# Nanobody substitutions at the interface with a DUF5615 protein

The target was a DUF5615 domain-containing protein from Halobacteria.

Target sequence: MSKLLLDEHVSRICEHVLRDRGFDVSQAKDRFGEYTTDEELLQWCDRNDVVLVSNNARDFELLHRKTDHAGLLIYYDQSLPDDDPEGFARTVEEVFEQYGAEELRDEYVEIDTWYEWLQD

Starting nanobody, numbered sequentially along the chain: EVQLLESGGGEVQPGGSLRLSCAASGFDFSRRPMSWYRQAPGKQREWVSTIAFDGSIKYAESVKGRFTISRDNAKNTLYLQMSSLRAEDTAVYYCATSKYLSTGGDPGRLDYWGQGTLVTVKP

Folding the sequences together gives this model.
């Protein structure tokens, strides 16, 4: 079962849809205190083989270049998981079908481009 | 070091054909999405075609039915077979990919570009 950690900006609806598709999903706000840094979050993900899903491209793009991780799924349109939670979840599922957790280690995935590809 | 090198460009008459190649090195070519873009003089770069993570292919409407993208993973080479060429196909053609796992999209998000190969379709 592939493990996901969702940034605090990803909705509970999207969380439920991802679970329905077979993911083991946690929200960062449920597991970590407000003083936990993005670097600490990503390091925890690395140690626990958890793929991080976030809209914070600026910070995680920098961290991606500096540190090992279990995979980053980044989306730039912050409304996407709220506007189309089923499409967002289907996109995440397709990423895992093509690469799997092992091949996603240390990879930065641009979810919006996968989402757009799958719509056409 | 990632390198992309296009070749096969040249001058052709309308209705003619050309095959472009893009030799790739420095990354795992076989599973990475690869794209062709083109830039006509005075215009912005425009997407032409992408072969994606699962081998699926999409084309810009302006080239659909005339251009064929393909890849040879044993040779680390991307191809663009162009036929029924028109004057508006005159451009420098580039192959490109991202350092990130993406399926194409905005050229500003693609990190690796070849130097380009010029295709000229004479009137």
């Amino acid at each position: 079962m592939s493990k996901l950690l969702l940034d605090e900006h990803v909705s509970r609806i999207c969380e439920h849809v991802l679970r329905d598709r077979g993911f083991d999903v946690s929200q960062a706000k449920d597991r970590f205190g407000e003083y936990t840094t993005d670097e600490e979050l990503l390091q925890w993900c690395d140690r626990n083989d958890v793929v991080l899903v976030s809209n914070n491209a600026r910070d995680f793009e920098l961290l991606h270049r500096k540190t090992d991780h279990a995979g980053l799924l980044i989306y730039y349109d912050q409304s996407l998981p709220d506007d189309d939670p089923e499409g967002f979840a289907r996109t995440v599922e397709e990423v895992f079908e093509q690469y799997g957790a092992e091949e996603l280690r240390d990879e930065y995935v641009e979810i919006d481009t996968w989402y757009e590809w799958l719509q056409d | 070091e990632v390198q992309l090198l296009e070749s096969g460009g040249g001058e052709v008459q309308p209705g003619g054909s050309l095959r472009l190649s893009c030799a790739a090195s420095g990354f795992d070519f076989s599973r990475r999405p690869m794209s062709w873009y083109r830039q006509a003089p005075g215009k912005q770069r425009e997407w032409v075609s992408t072969i994606a993570f699962d081998g699926s292919i999409k084309y810009a409407e302006s080239v659909k039915g005339r251009f064929t993208i393909s890849r040879d993973n044993a040779k680390n080479t991307l191809y663009l077979q162009m036929s029924s060429l028109r004057a508006e196909d005159t451009a420098v053609y580039y192959c490109a990919t991202s350092k990130y796992l993406s399926t194409g999209g905005d050229p500003g998000r693609l990190d690796y570009w070849g130097q380009g190969t010029l295709v000229t379709v004479k009137p």

All structures and outcomes were computational predictions, and none was measured in an experiment.

## CDR2 and the target helices

F53P ranked far higher than the starting design and became the reference. In CDR2, F53 had lain against target E94, Q98, Y99, W114 and W117, whereas proline touched only Y99. However, binder D54 gained hydrogen bonds to target Q98, and binder P33 met target W114. Although some contacts elsewhere were lost, the compact, rigid proline may have let the neighbouring residues seat better.

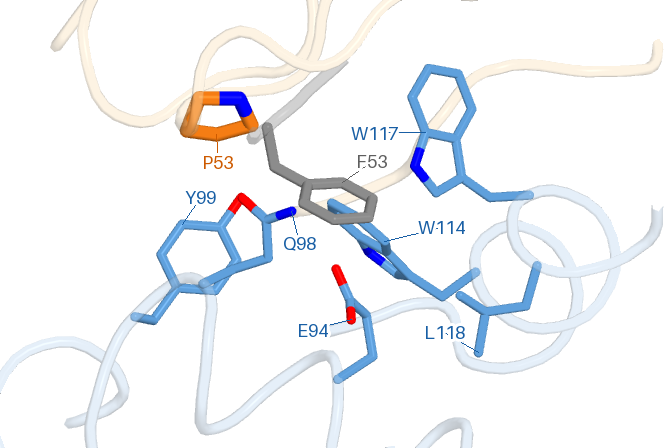
F53P beside target E94, Q98, Y99, W114 and W117, with the old side chain gray, the new one orange and target residues blue. Each close-up shows one of several predicted models, with close polar atoms joined by dashes; the text goes by what most predictions agree on, which may be fewer bonds.

## Polar and peripheral positions across the loops

Y100F+R109L, both in CDR3, scored far below the reference. Phenylalanine preserved the tyrosine's packing against target E61, H64, Y108 and E110, while leucine lost the arginine's contact with target Y76. This suggested a cost at position 109, but removal of the tyrosine hydroxyl could also have contributed.

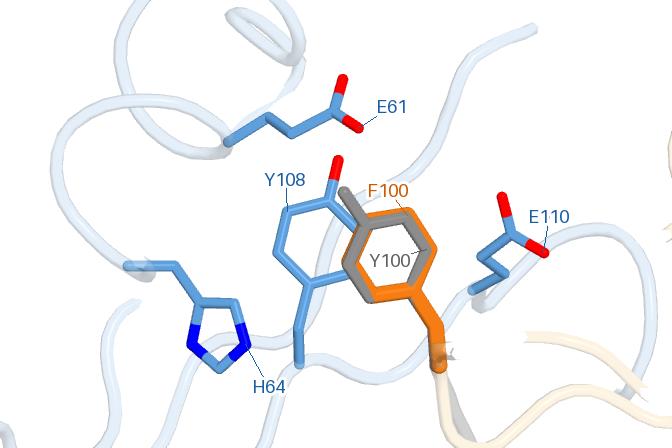
Y100F among target E61, H64, Y108 and E110.

Predicted binding was much weaker with R31K+K58W. In CDR1, R31 had formed salt bridges with target E103 and E107, while K58 in CDR2 had hydrogen-bonded to the backbone of target W117 and Q119. The variant could not be placed reliably on the target, so its contacts were unknown, and neither substitution could be singled out.

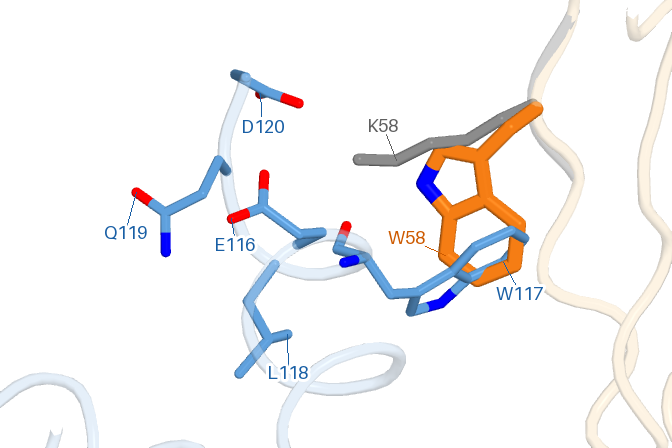
K58W superimposed on the reference pose, near target W117, Q119 and D120.

G105R was predicted to improve binding and was carried forward. The CDR3 glycine had made no consistent contact, whereas arginine formed a salt bridge with target D120. The added charge pair apparently outweighed the loss of the bridge between binder R31 and target E103.

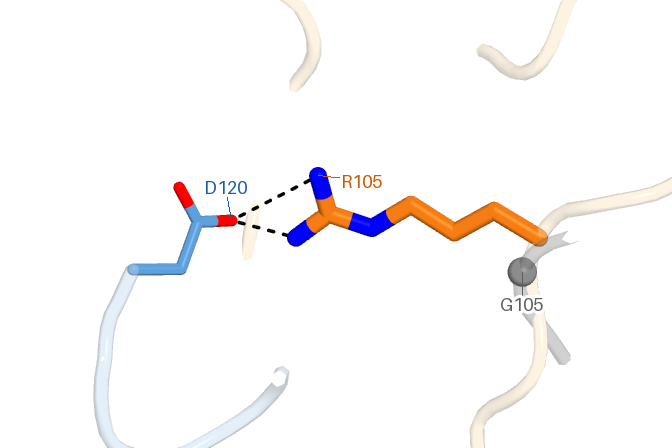
Binder substitution G105R with target D120.

## The surface around target T113, W114 and Q98

P33M+G104H ranked far lower than the new reference. Methionine extended the CDR1 contact from target W114 to W117. In CDR3, histidine rested against target T113, which glycine had only grazed, and hydrogen-bonded to target E110. Meanwhile, binder A52 lost contact with both tryptophans, and binder S102 lost its hydrogen bond to target T113. The larger side chains may have gained their contacts by displacing their neighbours.

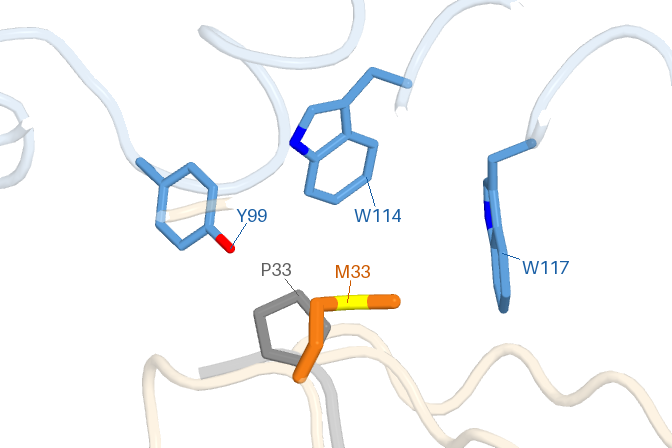
P33M beside target Y99, W114 and W117.

P53F+S102T was predicted to bind worse than the reference. The restored phenylalanine touched target Q98 as well as Y99, but the backbone of binder D54 no longer bonded to Q98. In CDR3, threonine retained the serine's hydrogen bonds to target E110 and T113, although binder T103 lost its bond to the T113 backbone. Given the earlier F53P result, the reversal was the likelier cause.

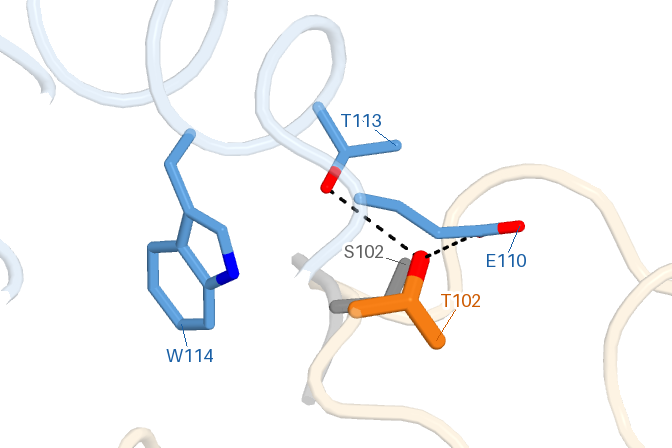
S102T with target E110, T113 and W114.

S102T+T103P scored far below the reference. Position 102 lost its contacts with target E110, and the backbone bond between binder L101 and E110 also disappeared. Proline kept the packing of T103 against target T113, W114 and W117, but not its hydrogen bonds to T113. Proline lacks both a backbone NH and a hydroxyl, which plausibly disrupted this stretch of CDR3, although T103P was not tested alone.

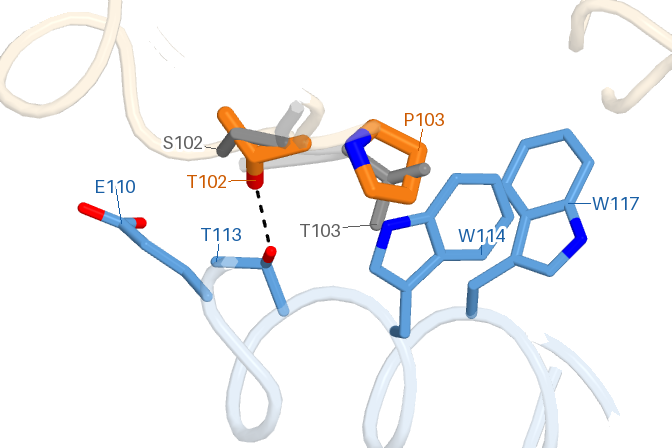
S102T+T103P near target E110, T113, W114 and W117.

D54G+I57T ranked about level with the reference and was not retained. Glycine gave up the aspartate's side-chain contacts with target Q98 but kept the backbone hydrogen bond, and it removed a negative charge near target E94. Binder R31 also regained its salt bridge with target E103, so gains and losses may have cancelled. Either residue at CDR2 position 57 only brushed target W117.

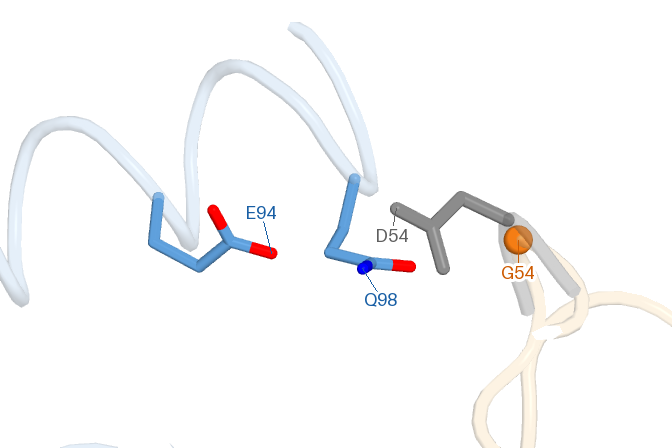
D54G beside target E94 and Q98.

G104K was predicted to impair binding severely. Glycine had made only marginal contact with target T113, and the lysine variant yielded no dependable binding geometry. A long, charged side chain may have been incompatible with this part of CDR3, but no contacts were available to confirm that.

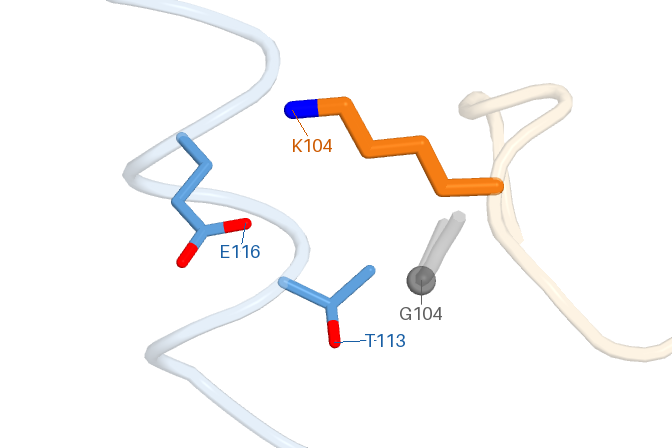
G104K near target T113 and E116.

## The acidic surface at target E103, E107 and E110

R31T+Y100M ranked far lower than the reference. R31 had paired with target E107, and the Y100 ring had lain against target Y108 and E110. With both the charge and the ring removed, the modelled complex was too uncertain to interpret, and the two effects could not be separated.

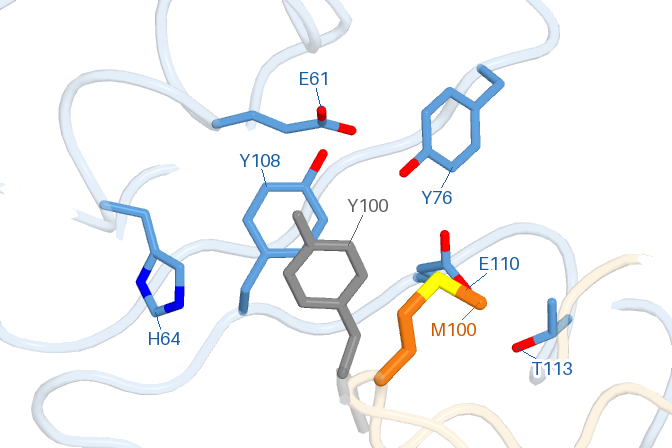
Y100M overlaid on the reference pose, among target E61, H64, Y76, Y108 and E110.

With D54S+S102K, predicted binding was much weaker. Serine at position 54 preserved the contacts with target Q98. Lysine replaced the hydrogen bonds of S102 to target E110 and T113 with a salt bridge to E110, while binder R109 and Y100 lost their respective salt bridge and packing with that glutamate. Lysine may thus have competed for an occupied partner, and new salt bridges elsewhere did not compensate.

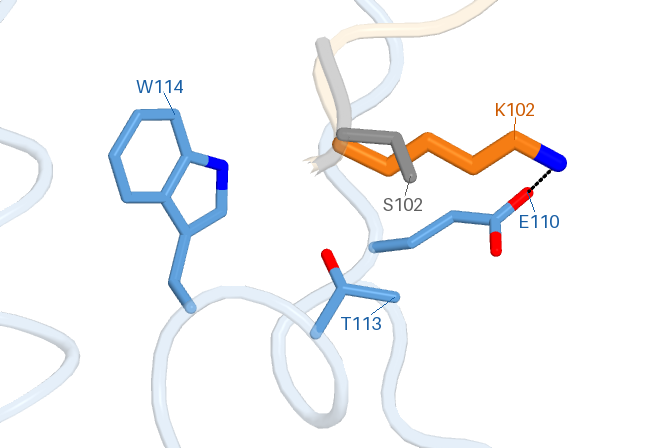
S102K with target E110, T113 and W114.

R31E alone scored far below the reference. Arginine had formed a salt bridge with target E107 and, through its backbone, a hydrogen bond to target Y99. The variant had no reliable placement, consistent with repulsion between the new glutamate and target E103 and E107.

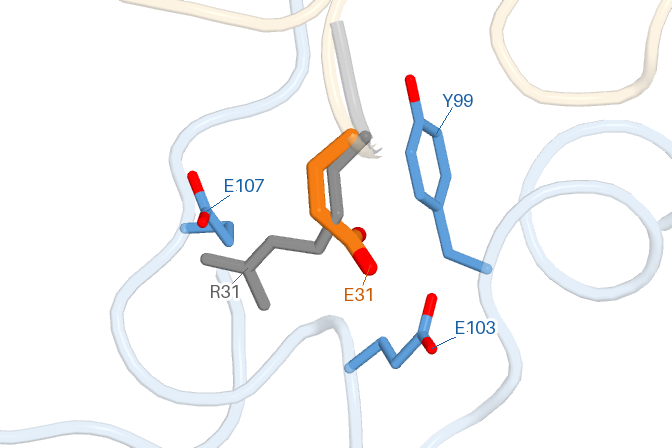
R31E superimposed on the reference pose, beside target Y99, E103 and E107.

## The surfaces at target W117 and Y99

I57Y+G104S ranked higher and became the reference. Like the residues they replaced, Y57 only grazed target W117 and S104 only grazed target T113. Binder S102 lost its hydrogen bond to T113. The contacts did not explain the gain, and neither substitution could be credited individually.

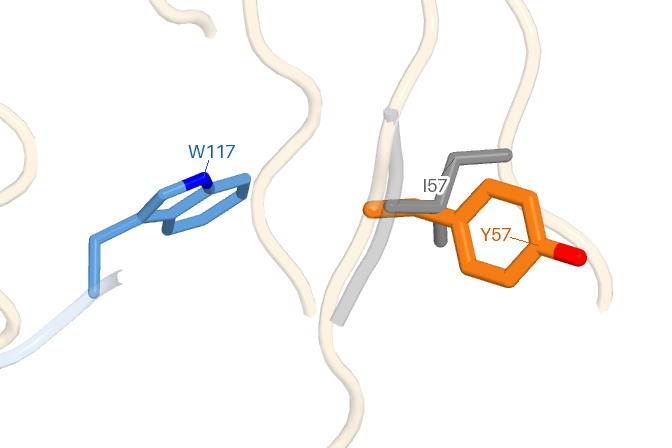
I57Y beside target W117.

L101Y was predicted to bind worse than this reference. The CDR3 leucine had nestled against target Y99, E107 and V109 while its backbone paired with target Y108 and E110. Tyrosine kept these interactions, reached target L104 and hydrogen-bonded to the backbone of target E103. However, binder R31 lost its own bond to that backbone and switched its salt bridge from target E107 to E103, which now also lay near the like charge of binder D28. The larger ring may have disturbed the adjacent CDR1 contacts.

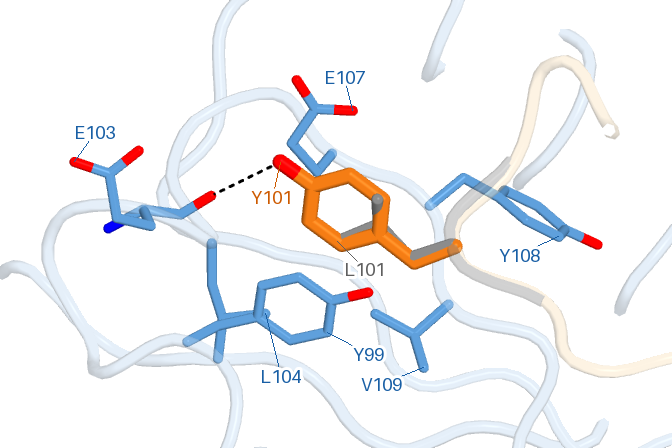
L101Y among target Y99, E103, L104, E107, Y108 and V109.

K58F made predicted binding much weaker. Lysine had lain along target W117 and D120 and donated hydrogen bonds to their backbones. The variant could not be positioned with confidence, but a phenyl ring cannot supply those bonds. Together with the design containing K58W, this suggested that the site suited a flexible, amine-tipped side chain better than an aromatic one.

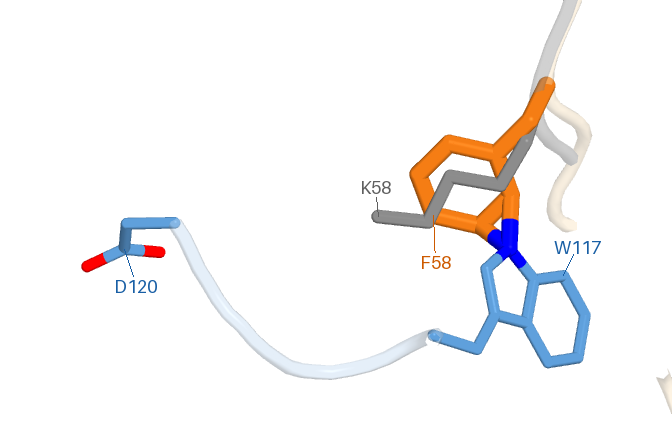
K58F overlaid on the reference pose, near target W117 and D120.

## The interface as a whole

The best design carried F53P+I57Y+G104S+G105R. It ranked far higher than the starting nanobody, and its interface was predicted with confidence.

Final sequence: EVQLLESGGGEVQPGGSLRLSCAASGFDFSRRPMSWYRQAPGKQREWVSTIAPDGSYKYAESVKGRFTISRDNAKNTLYLQMSSLRAEDTAVYYCATSKYLSTSRDPGRLDYWGQGTLVTVKP

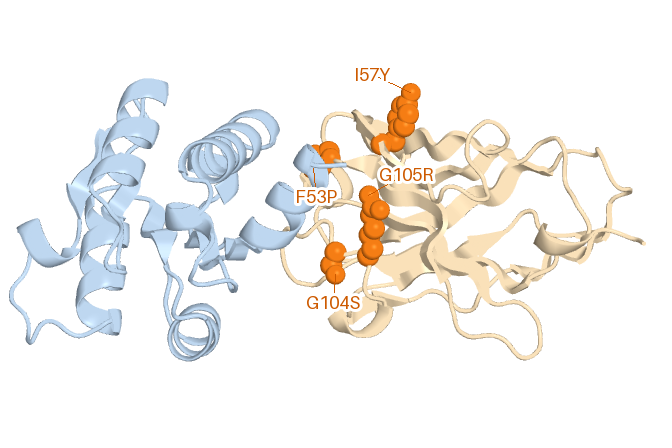
The final complex, with the target pale blue, the binder pale orange and the side chains that differ from the start as orange spheres.

The predictions favoured a binder whose CDR3 backbone paired with the target strand at Y108 and E110. Within that loop, they preferred leucine to tyrosine at 101 and retained the small hydroxyl residues S102 and T103, with Y100 and R109 also engaging target E110. Compact binder residues P33, T50 and A52 covered the patch formed by target W114 and W117, and proline at 53 was strongly preferred to phenylalanine beside target Y99. Around this core, the acidic target favoured basic binder residues: R31 facing target E103 and E107, and K58 and R105 near target D120. Y57 and S104 were favoured as a pair, for reasons that remained unclear.

The predictions disfavoured a negative charge at binder position 31, an aromatic ring at 58 and lysine at 104. Paired substitutions also cautioned, less directly, against extra bulk at 33, lysine at 102, proline at 103 and leucine at 109. Larger side chains that gained contacts at their neighbours' expense generally accompanied weaker predicted binding.